Biochemist: What surface of the target does this antibody Fv cover?

Structural biologist: It lies across a largely hydrophobic patch of strands and adjoining loops, bordered by charged residues, on a CENP-V/GFA domain-containing protein from Gammaproteobacteria. All the structures and changes in binding we discuss are computed, not measured.

Biochemist: The target sequence is: MYEGSCLCGTVKVVITGDIKAVTHCHCNMCQKAHGAAFATFAACRDEDFMIVQGGDSIKRFESSPNYFRTFCAHCGSNIQWIHDTKESNGWSTFALSLLDTPFHRNKQKHIYVTSKAPWLSLSDNHPKFGGAGN

The starting antibody is: VH: QVQLVQSGAEVKKPGASVKVSCKASGYTFEKHLINWVRQAPGQGLEWMGWIFAIARKTDYAQKVQGRVTMTADTSTSTAYMDLRSLRSDDTAVYYCARLPTRPRGRIDDVWGQGTTVTVSS VL: DIVMTQTPLSLSVTPGQPASISCKSSQSLLFANGRYQLYWYLQKPGQPPQLLIYEASKRASGVPDRFSGSGSGTDFTLKISRVEAEDVGIYYCMQAYNFPLTFGQGTKVEIK

Backbone model:
Amino acid sequence: MYEGSCLCGTVKVVITGDIKAVTHCHCNMCQKAHGAAFATFAACRDEDFMIVQGGDSIKRFESSPNYFRTFCAHCGSNIQWIHDTKESNGWSTFALSLLDTPFHRNKQKHIYVTSKAPWLSLSDNHPKFGGAGN
Amino acid sequence: QVQLVQSGAEVKKPGASVKVSCKASGYTFEKHLINWVRQAPGQGLEWMGWIFAIARKTDYAQKVQGRVTMTADTSTSTAYMDLRSLRSDDTAVYYCARLPTRPRGRIDDVWGQGTTVTVSS
Amino acid sequence: DIVMTQTPLSLSVTPGQPASISCKSSQSLLFANGRYQLYWYLQKPGQPPQLLIYEASKRASGVPDRFSGSGSGTDFTLKISRVEAEDVGIYYCMQAYNFPLTFGQGTKVEIK
């Protein structure tokens, strides 16, 4: 069981199952949305992702057709990445940095490295993909 | 098969307490909220609160805050609602339920059969 | 708290005729995931409530297609295209947008 929160603590989440698919996204939208060289996402089963506090303080932005980035309205912390009409086959994608509970996973990947920030050098051995990385 | 089975009817006097049990089966009990909802005779449905056993969290309706305690025993997959300082207007049918409090592609809405609590002098 | 207002509170219907129940919320029920947190229940006499419609418009498993839900924002409607004797009971809308969860007052549907 993992606990997470936004920066200001208004939004609180609980994840009751395995966290998988640790993905470092280097696309320009992730850089702008997260104010960083890349965004780190992970996934859990839909039934395992619970917003236990502050759900009414979450706003969304349509960053591309039918894709939404959700965030805390008070502090701006990113919460989820959502496709409105295409089911993710039962998976919820969320900002891994929300976690307040220790989490470790050796299996990770980098995607959209064709858009990687030029000021960052990657020296890990995780797989690196120019596109979505399947 | 997901099921919620509640304890039997109770008759209480004003000032007493009541503890209603709700035994779950057919799913991973601690990973889901258990909501408590009551219905006074001839009245509508009133949410009382929830318990989230794995997170050790509860949330209570303001109207019953300070008089209610919701607990869970994960070893028996049983939730409990303890209502203290009973008044005649606490007479109701009390339900436990798994409610759709988080949208997803499949909805497993499940209600217990209800427990009648009568508070009379 | 989100106030849920149902109209009418009571409805007497000739068998085979349509019925329509309105539910209005005091604020939008569109959650950040793009889904309306509005649910319709039927409570038959002596039974717990049973789910008819989830996310404003989707029928729950086993619910006949004569039941349909519609609406957006703050205004939602449950329609029964042809009322049958088994449809008698009290209909509630419920919001799951935030806690506390709140219900409409109920609409009692009777057969003439």

Where do its chains sit?

Structural biologist: Numbering runs sequentially along each chain, and antibody residues are marked heavy or light. Heavy F52 rests against target V14, T16, M50 and V52. Light F31 and A32 cover target I51, G55 and I58, while light Y97 and N98 meet target D56.

Biochemist: How does the variant with heavy A55G + heavy R104K fare?

Structural biologist: It ranks far worse than the start. Heavy A55 in CDR-H2 sits against target V14, and heavy R104 in CDR-H3 only grazes target D46 and E47. Glycine removes a packing methyl group and loosens the backbone, which may matter, but the variant has no reliable bound structure and neither mutation can be singled out.

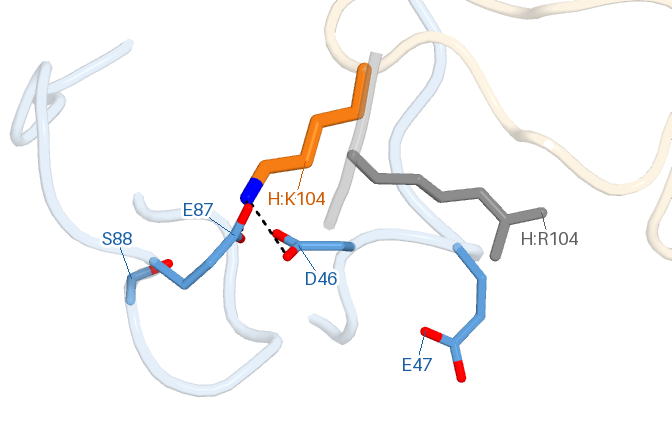
Heavy R104K is shown with the old side chain in gray, the new one in orange, and target D46, E47, E87 and S88 in blue. In every panel, a dashed line is a polar contact in that particular model; some don't hold up in repeat predictions, and the text doesn't count them.

Biochemist: What about light N98Y?

Structural biologist: That is predicted to weaken binding greatly. Light N98 in CDR-L3 lies against target D56, and with tyrosine there the antibody cannot be placed with confidence. The ring may be too bulky for a site that accommodates a small amide.

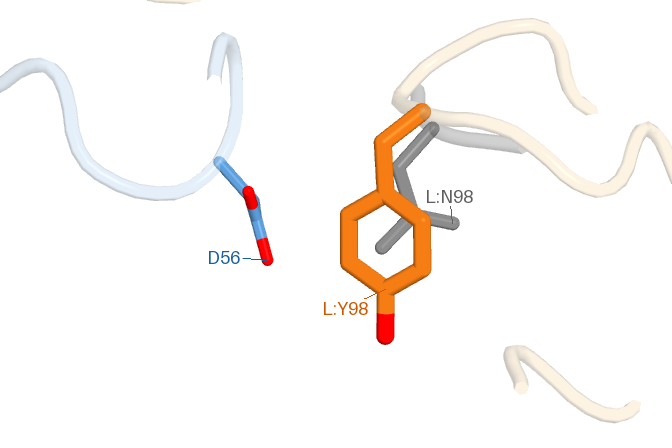
Light N98Y is shown beside target D56.

Biochemist: And light L30I?

Structural biologist: It ranks worse. Light L30 in CDR-L1 makes no consistent contact with the target, and isoleucine merely brushes target R60. The contacts don't explain the loss, though branching nearer the backbone could alter the loop.

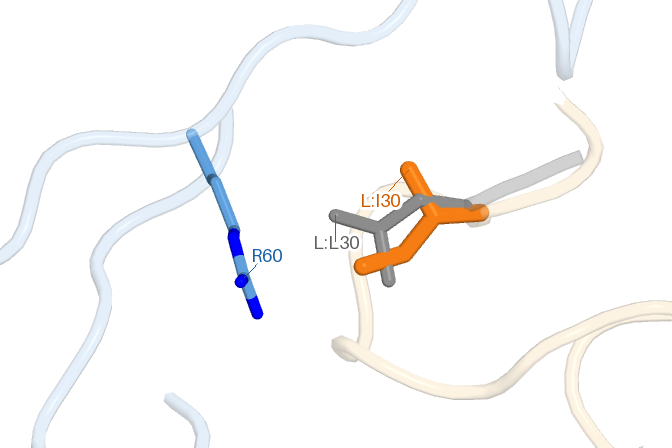
Light L30I appears with target R60.

Biochemist: What happens with heavy R102M + light F31N?

Structural biologist: The pair ranks far worse, so the start remains the running best. Heavy R102 in CDR-H3 skims target F49 and M50, while light F31 in CDR-L1 presses on target I51 and G55. No dependable pose emerges afterward. Trading an aromatic ring for a small polar amide could cost hydrophobic packing, but this variant alone cannot separate the mutations.

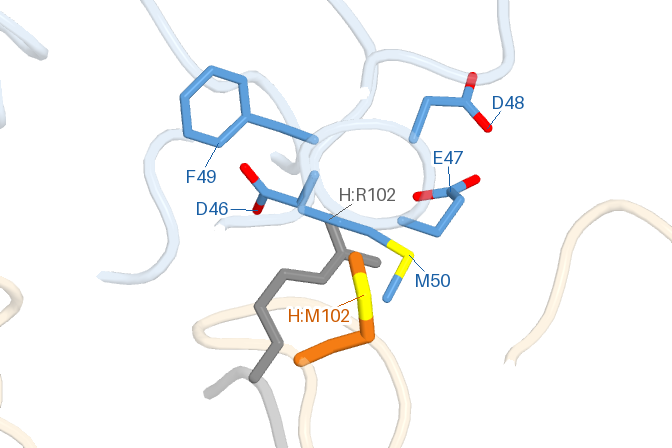
Heavy R102M is drawn with the target stretch from D46 to M50.

Biochemist: And heavy R102M by itself?

Structural biologist: It ranks better and becomes the running best. Where arginine hardly engaged, heavy M102 forms a backbone-to-backbone hydrogen bond with target I51 and rests on target G55. Light F31 also reaches target I58, and light A32 gains a backbone hydrogen bond to target R60. An uncharged, flexible side chain probably lets the loop settle against this hydrophobic strand. The result also points to light F31N as the damaging half of the previous pair.

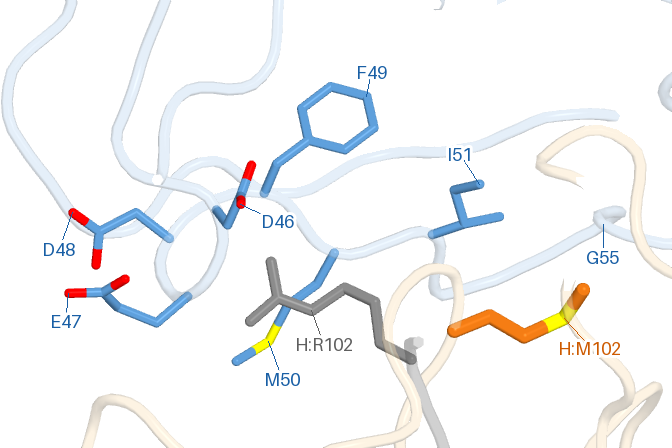
Heavy R102M is shown with target residues including F49, M50, I51 and G55.

Biochemist: From there, what does heavy M102G + light F31R do?

Structural biologist: Binding is predicted to weaken sharply, and no trustworthy complex remains. Both original residues contact target I51 and G55, and light F31 also touches target I58. Removing one side chain and charging the other plausibly strips that patch of its nonpolar cover, though their shares are unknown.

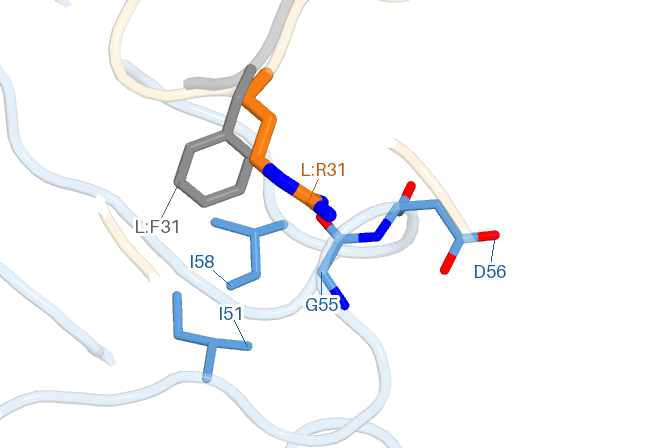
Light F31R appears with target I51, G55, D56 and I58.

Biochemist: How about heavy W50I + light F31Q?

Structural biologist: This ranks far worse than the running best. Heavy W50 in CDR-H2 leans on target V52, so each chain loses an aromatic residue that meets a hydrophobic part of the target. Lost packing is a reasonable inference, but the new pose is too uncertain to read.

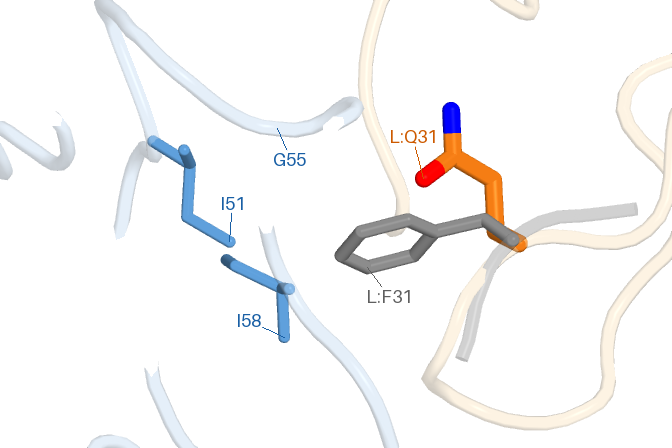
Light F31Q is drawn beside target I51, G55 and I58.

Biochemist: What comes of heavy M102G + light N98D?

Structural biologist: It is predicted to weaken binding substantially. Heavy G102 keeps no stable contact, so the hydrogen bond to target I51 goes. Heavy P103 also leaves target F49, and light F31 leaves target I58. Meanwhile, light N98 had hydrogen-bonded to target D56, whereas aspartate puts one negative charge beside another. A floppier loop and charge repulsion could both contribute.

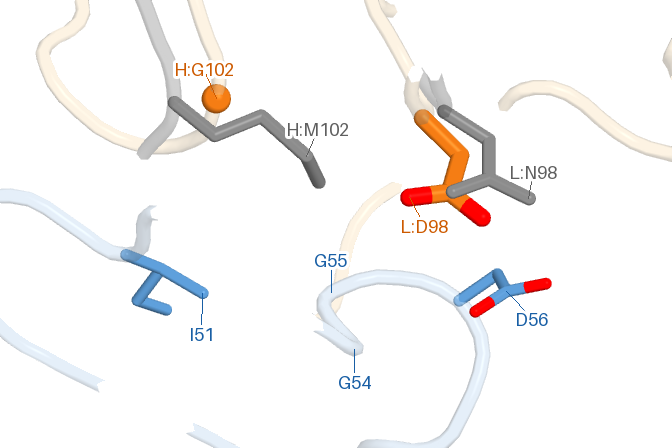
Light N98D and heavy M102G are shown with target I51, G54, G55 and D56.

Biochemist: Where does light A32W land?

Structural biologist: It ranks worse. Light A32 fits against target I58 and K59 and has its backbone hydrogen bond to target R60. Tryptophan contacts target I51, I58, T70 and I82, but light F31 loses target I51, and heavy M102 loses both its hydrogen bond and its contact with target G55. The large ring seems to win its contacts by displacing its neighbors.

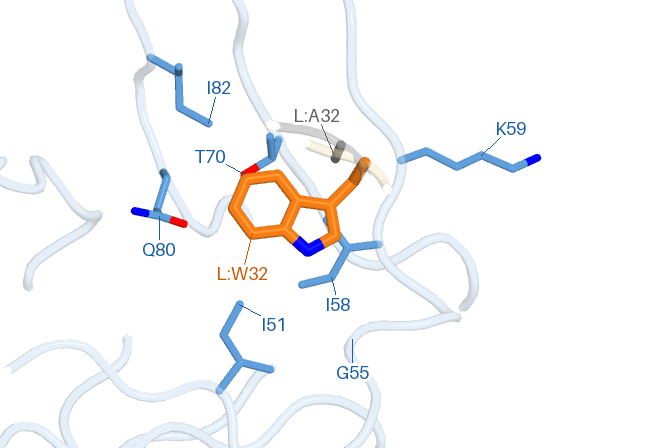
Light A32W appears among target residues including I51, I58, K59, T70 and I82.

Biochemist: And light A32E?

Structural biologist: Glutamate ranks far worse, with no credible bound arrangement. Target K59 and R60 might look like inviting partners, but alanine also lies against target I58, where burying a carboxylate would be costly. Together with tryptophan, this suggests the position suits a small, uncharged residue.

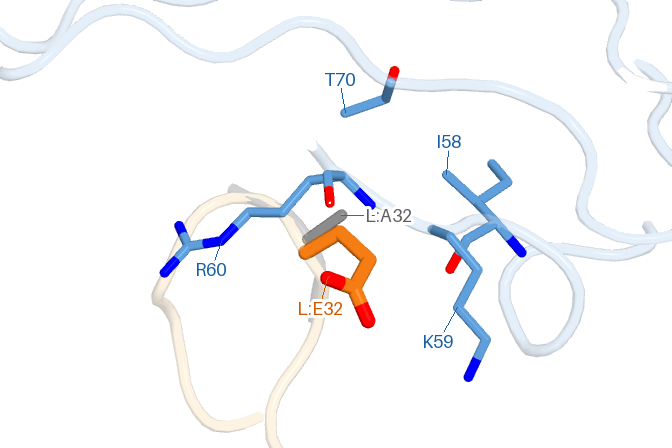
Light A32E is shown with target I58, K59, R60 and T70.

Biochemist: What is the outcome for heavy P103R + light Y97L?

Structural biologist: The pair is predicted to strengthen binding, and both mutations join heavy R102M in the running best. Heavy P103 lay on target F49, M50 and I51. Arginine instead lies along target E47 and hydrogen-bonds to its backbone, bringing positive charge to an acidic helical stretch. Light L97 keeps tyrosine's contact with target D56 and adds target G55.

Elsewhere, light Q27 gains a hydrogen bond to target D56. Heavy M102 exchanges its hydrogen bond with target I51 for packing, and light A32 loses its bond to target R60 while reaching target T70. Either mutation, or both, could be behind the gain.

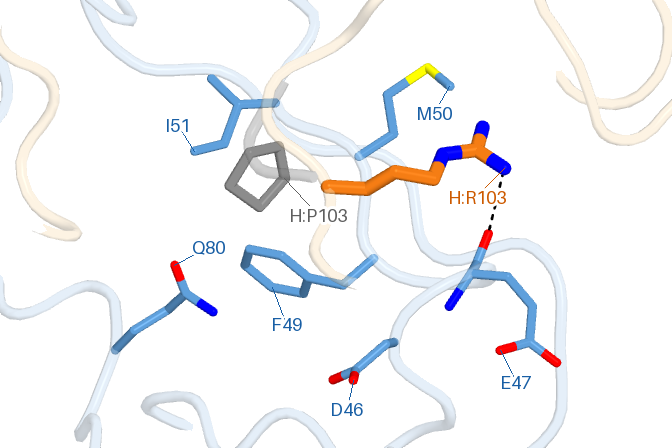
Heavy P103R is drawn with target residues including D46, E47, F49, M50 and I51.

Biochemist: On that background, how does light F31R + light L97N do?

Structural biologist: It ranks far worse. Light R31 retains target G55 but loses target I51 and I58, and light N97 scarcely reaches target D56. Heavy M102 shifts from target G55 to M50 and V52, and light A32 picks up target K59, while heavy W50 and A55 lose target V52 and V14, respectively. The two polar replacements appear to disturb packing across both chains.

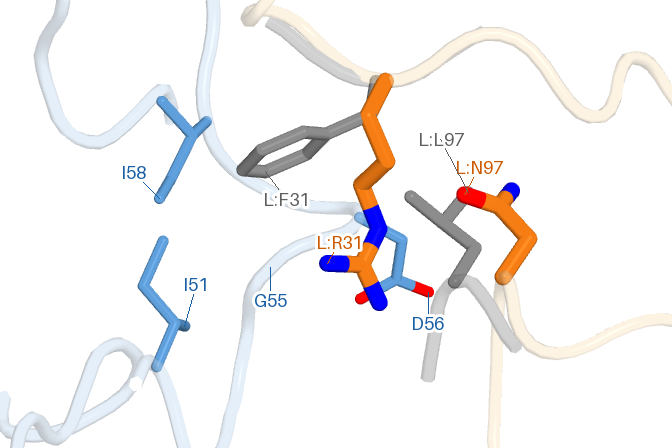
Light F31R and light L97N appear with target I51, G55, D56 and I58.

Biochemist: What does light F31W give?

Structural biologist: Weaker predicted binding. Tryptophan holds on to target I51 but gives up target G55 and I58, although heavy M102 regains its backbone hydrogen bond with target I51. Being aromatic is apparently not enough, and the larger ring may fit less well.

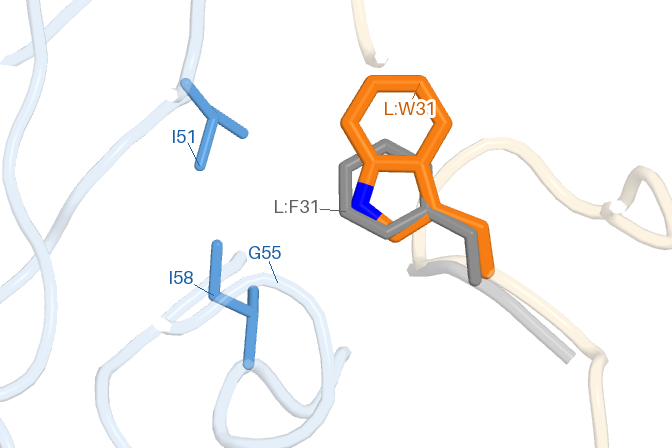
Light F31W is shown beside target I51, G55 and I58.

Biochemist: And light F31M?

Structural biologist: Methionine ranks worse too. It likewise keeps only target I51, while heavy W50 loses target V52 and heavy M102 loses target G55. I infer that phenylalanine's size and flat shape matter along with its hydrophobicity.

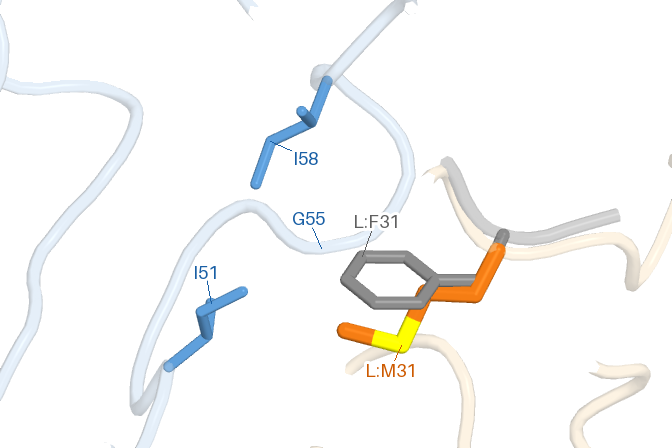
Light F31M is drawn with target I51, G55 and I58.

Biochemist: How does heavy R104L compare?

Structural biologist: It ranks about the same and is not carried forward. Leucine rests against target D46 as arginine did, and light A32 recovers its backbone hydrogen bond to target R60. The positive charge at heavy 104 seems dispensable despite its acidic neighbor.

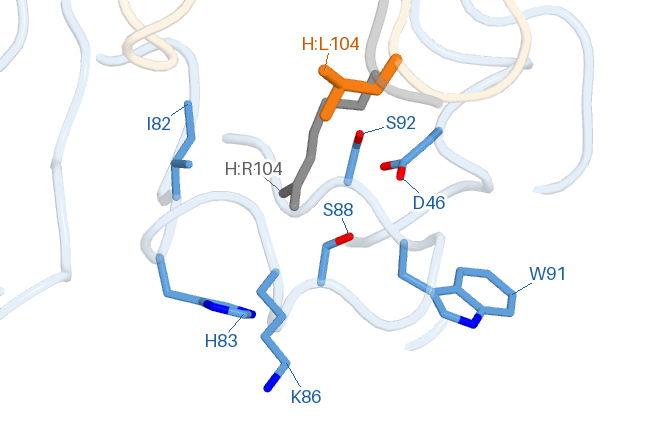
Heavy R104L appears with target D46 and surrounding residues including H83, K86 and W91.

Biochemist: Which design ranks best overall?

Structural biologist: The one carrying heavy R102M + heavy P103R + light Y97L. It ranks far better than the start, and its predicted interface is moderately confident. Its sequence is: VH: QVQLVQSGAEVKKPGASVKVSCKASGYTFEKHLINWVRQAPGQGLEWMGWIFAIARKTDYAQKVQGRVTMTADTSTSTAYMDLRSLRSDDTAVYYCARLPTMRRGRIDDVWGQGTTVTVSS VL: DIVMTQTPLSLSVTPGQPASISCKSSQSLLFANGRYQLYWYLQKPGQPPQLLIYEASKRASGVPDRFSGSGSGTDFTLKISRVEAEDVGIYYCMQALNFPLTFGQGTKVEIK

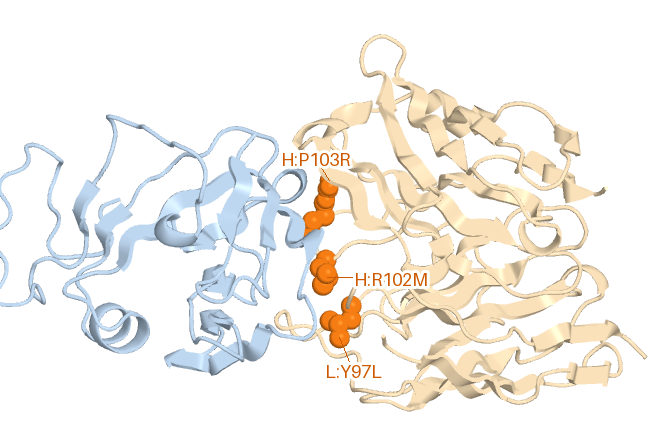
The whole final complex is shown with the target in pale blue, the antibody in pale orange, and side chains that differ from the start as orange spheres.

Biochemist: So what does this target want from a binder?

Structural biologist: The predictions favor closely fitted nonpolar residues over its strands. Around target I51, G55 and I58, that means phenylalanine at light 31, a small alanine at light 32, and methionine rather than arginine at heavy 102. Heavy L33, W50, F52 and A55 cover the adjoining surface formed by target V14, M50 and V52, though no variant isolates their contributions.

At the acidic rim, they favor complementary polar groups. Light N98 and Q27 offer neutral amides to target D56, and heavy K31 and K57 form modelled salt bridges with target D48 and E3, respectively. Arginine at heavy 103 and leucine at light 97 are supported as a pair, while heavy 104 accepts arginine or leucine.

The predictions argue against polar or differently shaped residues at light 31, and against bulk or negative charge at light 32. They also disfavor tyrosine at light 98 and, on evidence from paired mutations only, aspartate there or glycine at heavy 55 or 102.